# Designing a minibinder against a Pseudonocardia DUF6841 protein

The target is a DUF6841 domain-containing protein from an unclassified Pseudonocardia.

Target sequence: MGSSTASTPVGEIERSVLATYATYLADFQRFDPDATAGHFVAPLCRVSKGDPGTFATDTEIRAWLAATWEGMAARRYGGASTTSRTVTVLDPRTVLLRARGTRHDLSGAPLEDFDVLYLLVRTDDRDPWRIAVVTSVDPAGVT

Starting binder: SVEEFIDEEVVDVALEFADAAAKGVVFFLSALLNNLPPDKKKELQKILAKADDEEKAELVERIMERVKEKKAQQ

Every structure and effect described here comes from comparing computer predictions, and none has been measured.

## Contacts around target R30, F31 and G78

The first candidate makes two replacements, F17Y and L33V. Binder F17 rests against target R30, and L33 against target G78 and L106. The candidate is predicted to bind about as well as the starting sequence, which remains the working design. Y17 keeps the R30 contact, while the shorter V33 only grazes its partners. Binder N34 gains a hydrogen bond to the target's G78 backbone, perhaps offsetting that loss.

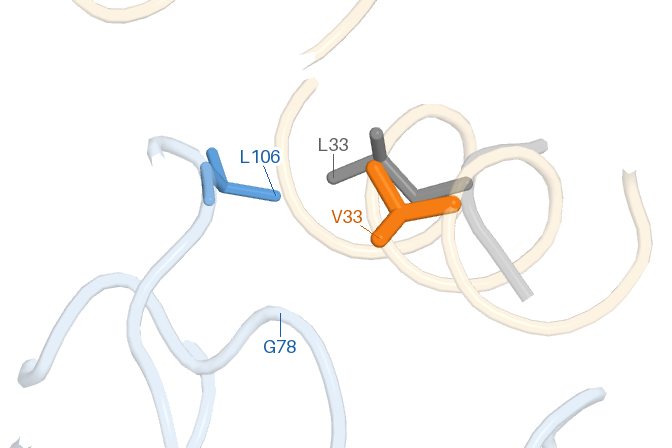
L33V beside target G78 and L106, with the old side chain in gray, the new one in orange and target residues in blue. Throughout, dashed lines are the polar contacts of just the one model drawn; the text counts only contacts that most of the models share.

Next come F27M and Q45N. Binder F27 lies against target F31, W69 and A73, and Q45 against target S107 and G108. The pair seems to diminish predicted affinity. The candidate has no reliable placement on the target, so the cost of losing the ring cannot be separated from that of shortening the amide side chain.

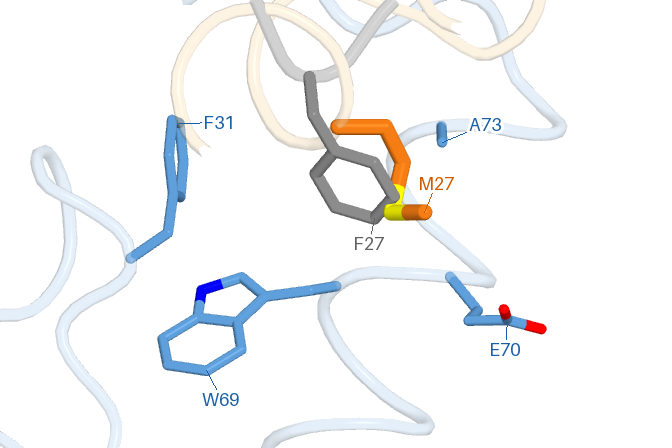
F27M with target F31, W69, E70 and A73.

F17W enlarges the binder ring that meets target R30, and A49L enlarges a side chain that just brushes target S107. Together they count as affinity-reducing in the prediction. Crowding is conceivable, but the modelled arrangement is too uncertain to show it.

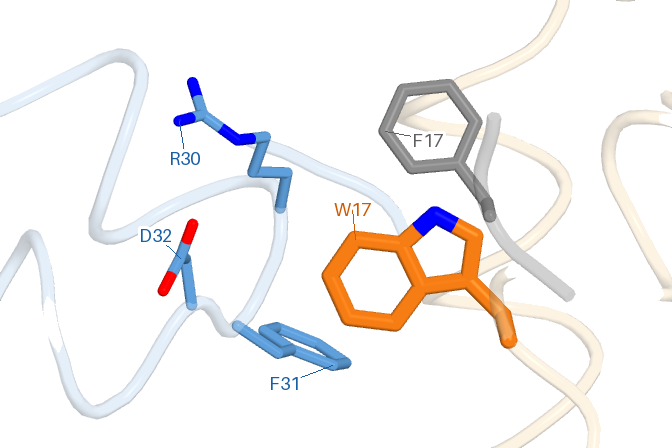
F17W with target R30, F31 and D32.

## The binder's fourth helix and its surroundings

E55K and M64A change two fourth-helix residues that have no consistent contact with the target. Their computed effect is about nil, and neither is kept. This fits positions away from the interface, though the candidate's placement is itself uncertain.

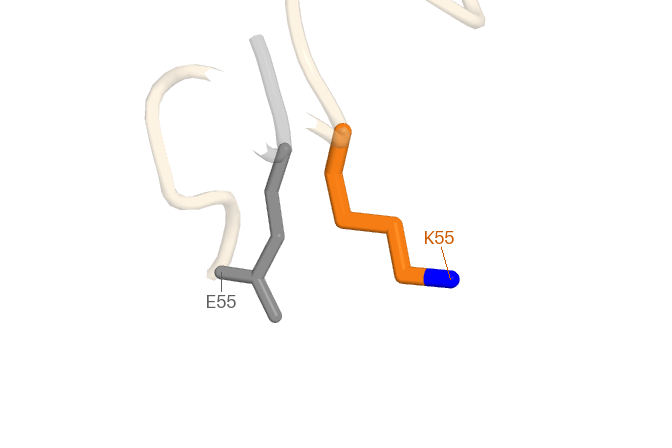
E55K, with no target residue near enough to draw.

The same helix carries K56M and K71R. Binder K56 touches target L106, whereas K71 has no lasting partner. In this candidate, the predicted interaction is greatly strengthened, and both replacements enter the working design.

M56 lies against target R76, and R71 still makes no steady contact. Two hydrogen bonds also appear, from the binder's A51 backbone to target R76 and from binder N34 to the target's G78 backbone. Exchanging a positive lysine for neutral methionine may let the binder settle closer to the positive R76, although a contribution from K71R cannot be excluded.

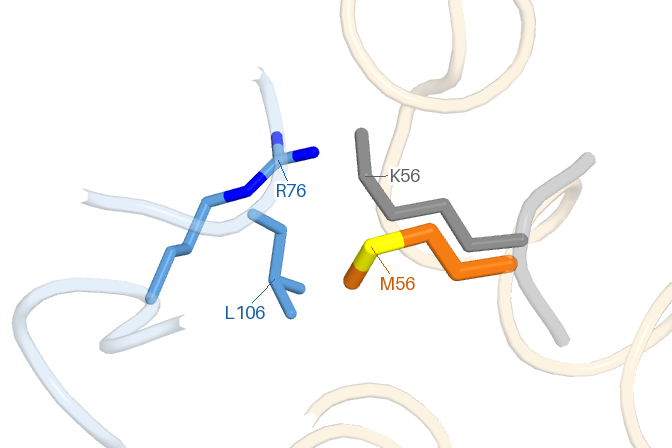
K56M with target R76 and L106.

## The surface from target F31 to L106

K23E reverses the charge of a binder residue that hydrogen-bonds to the target's F31 backbone, and L48K puts a charge where leucine meets target L106. Compared with the working design, this candidate is expected to bind far more weakly. No dependable complex emerges. Glutamate cannot donate a hydrogen bond as lysine does, and a charge suits a leucine surface poorly, so either could be responsible.

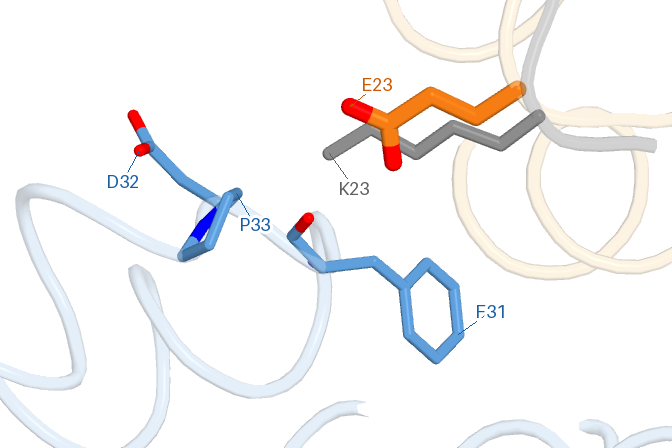
K23E, laid onto the earlier design's pose, with target F31, D32 and P33.

F27M returns, now with S30Y. In the working design, F27 covers target F31, W69, E70 and A73. Binder S30 touches target F31 and hydrogen-bonds to target Q29 and the Y77 backbone. The replacements appear to lower predicted affinity. M27 retains only F31 and W69. Y30 spreads over target Q29, F31, M72, Y77, G78 and G79 but loses the serine's hydrogen bonds, which suggests that broader contact may not make up for well-placed polar bonds.

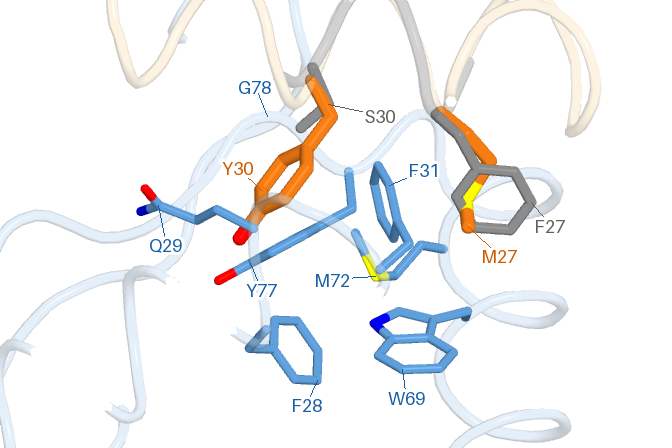
S30Y and F27M with target Q29, F31, W69, M72, Y77 and G78.

F17Q and L33H put polar groups in place of the binder's nonpolar contacts with target R30 and with target G78 and L106, respectively. The prediction marks the pair as strongly affinity-reducing. Q17 hardly reaches R30, and H33 trades its packing for a hydrogen bond to the G78 backbone. Binder S30, A31 and Q45 pick up contacts, but these apparently do not repay the lost packing.

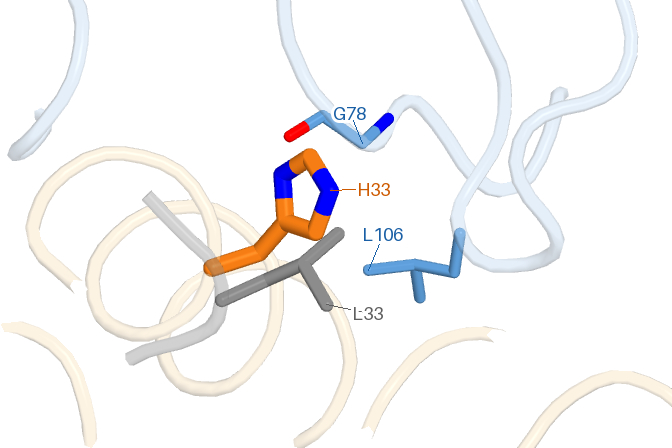
L33H with target G78 and L106.

The following candidate combines F27W, on the target's F31, W69, E70 and A73 patch, with Q45M, at the contact with target S107. For binding, the pair is computed to be very unfavorable. Both new residues keep the old partners, and binder A31 now meets target F31, but the bond from binder A51 to target R76 disappears. The larger ring might shift the binder, though the contacts hardly explain so large a drop.

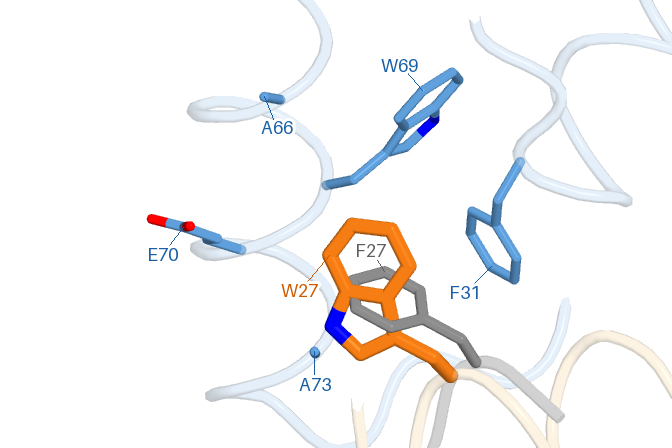
F27W with target F31, A66, W69, E70 and A73.

F27R changes the ring on that same patch, while S30F removes the hydroxyl from the binder serine bonded to target Q29 and Y77. Here the modelled interaction is greatly weakened. R27 touches only target F31, and binder F17 comes away from target R30. F30 lies against target Q29, F31, Y77 and G78 without hydrogen bonds. Both aromatic replacements at position 30 lose these bonds, hinting that the site prefers a small polar residue.

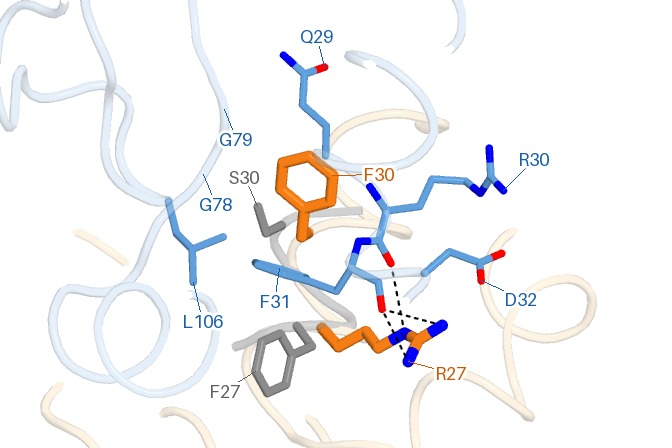
S30F and F27R with target Q29, R30, F31, G78, G79 and L106.

V26M lengthens a binder residue nestled among target A73, R76 and L106, and L48V shortens another partner of L106. Against the working design, the candidate is predicted to bind much more weakly. M26 keeps A73 and R76 but misses L106, whereas V48 keeps L106 and adds target S107. The lost contact makes position 26 the likelier cause, without proving it.

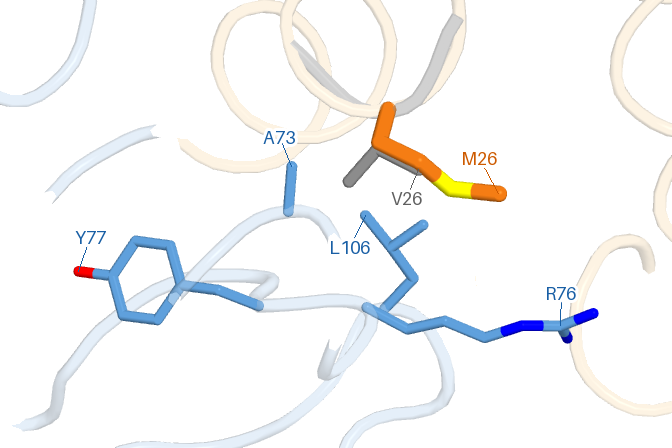
V26M with target A73, R76, Y77 and L106.

K23V removes the binder amine bonded to the target's F31 backbone, and V26L enlarges the valine among target A73, R76 and L106. These seem to diminish predicted affinity sharply. With no trustworthy pose to inspect, a lost hydrogen bond and a poorer fit at position 26 both remain possible.

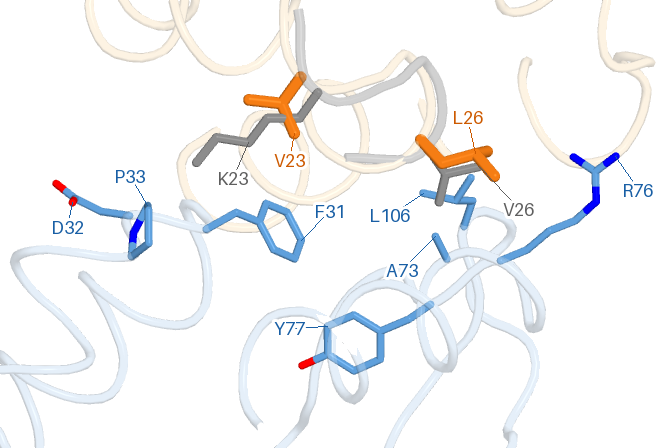
V26L and K23V with target F31, D32, P33, A73, R76, Y77 and L106.

## Target R76 and the F31–W69 patch

A31M extends a binder alanine that skims target Q29, R30 and F31, while M56E changes the methionine against target R76. The computed verdict is a large reduction in affinity. M31 meets F31, and E56 forms a salt bridge with R76. However, binder V26 loses target L106, and binder A51 loses its bond to R76. An attractive new charge pair can apparently coexist with a worse overall fit.

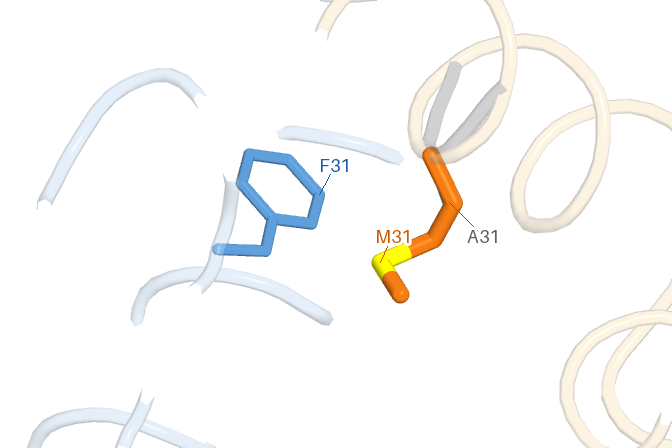
A31M, with the old binder laid onto the new pose, beside target F31.

F27R and L48V now appear together. Binder F27 covers target F31, W69, E70 and A73, and L48 touches target L106. The combination is predicted to be favorable for binding, and both replacements join the working design.

R27 lies against F31 and W69, while V48 touches L106 and S107. Arginine's long chain and flat, charged tip can suit aromatic surfaces, which may help here. Each replacement previously appeared in a much poorer candidate, so those losses may have come from their companions, S30F and V26M, or from the particular pairings.

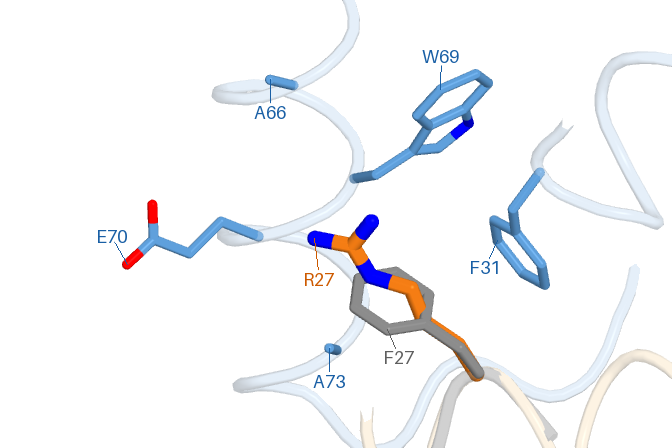
F27R with target F31, A66, W69, E70 and A73.

R27I and M56V put short, branched side chains in place of long ones. Binder R27 spans target F31 and W69, and M56 now reaches both target R76 and L106. In this candidate, the predicted interaction is much weakened. I27 retains only F31, V56 scarcely meets R76, and binder V48 loses target S107. Insufficient reach at either replaced position is a plausible reason.

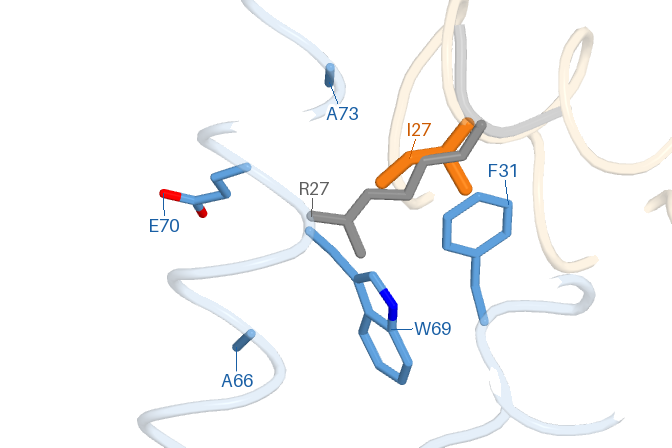
R27I with target F31, A66, W69, E70 and A73.

V26M is now paired with R27Q, changing the binder's contacts with target A73, R76 and L106 and with target F31 and W69, respectively. The candidate is expected to bind more weakly than the working design. M26 again misses L106, and Q27 misses W69. Either gap could account for the decline.

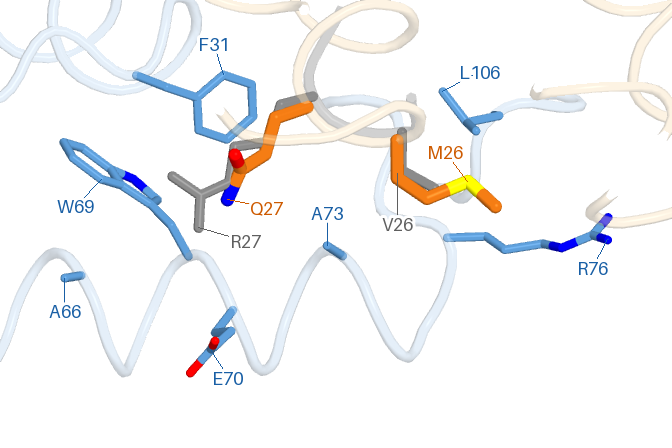
V26M and R27Q with target F31, W69, E70, A73, R76 and L106.

## Hydrogen bonds to the target backbone

K23E and N34T alter two binder residues that bond to the target backbone, K23 at F31 and N34 at G78. N34 also touches target Q29. The pair appears to reduce predicted affinity and is not kept. E23 has no stable partner, and T34 keeps only the Q29 contact. Binder L33 also loses target G78, and binder A51 its bond to target R76, suggesting that these polar anchors help seat their neighbors.

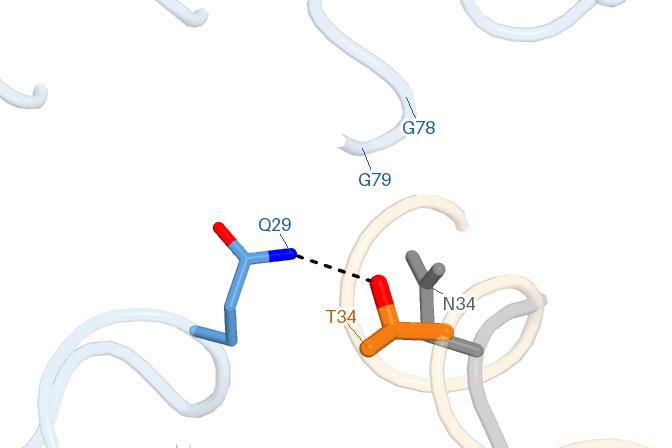
N34T with target Q29, G78 and G79.

## What the predictions favor at this interface

The best design carries F27R, L48V, K56M and K71R. It is predicted to bind far better than the start, with a confidently modelled interface.

Final binder: SVEEFIDEEVVDVALEFADAAAKGVVRFLSALLNNLPPDKKKELQKIVAKADDEEMAELVERIMERVKEKRAQQ

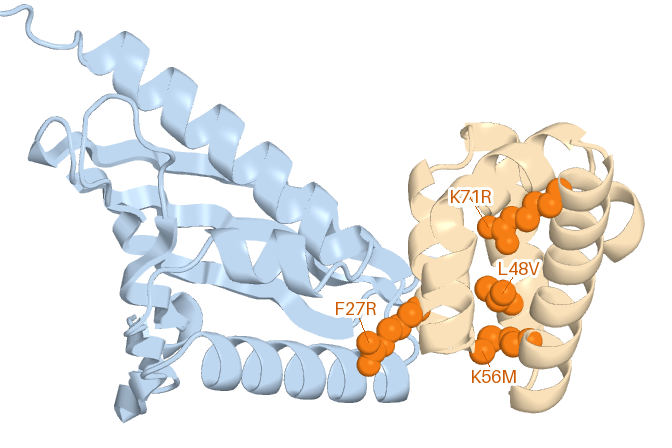
The whole final complex, with the target in pale blue, the binder in pale orange and side chains that differ from the start as orange spheres.

Because replacements come in pairs, individual preferences are inferences. The predictions favor nonpolar binder residues around target L106: a compact V26, with L29, L33 and V48. Target R76 is served by the long, neutral M56, a salt bridge from binder D53 and a hydrogen bond from the binder's A51 backbone.

Binder position 17 suits phenylalanine or perhaps tyrosine against target R30. Position 27 suits arginine, in the company of V48, lying across target F31 and W69, though touching both does not guarantee a gain. Binder K23, S30 and N34 supply hydrogen bonds to the target backbone, and S30 also bonds to target Q29.

The predictions argue against enlarging binder positions 26 and 30, placing tryptophan at 17 or 27, shortening or charging M56, and giving up backbone hydrogen bonds for extra packing.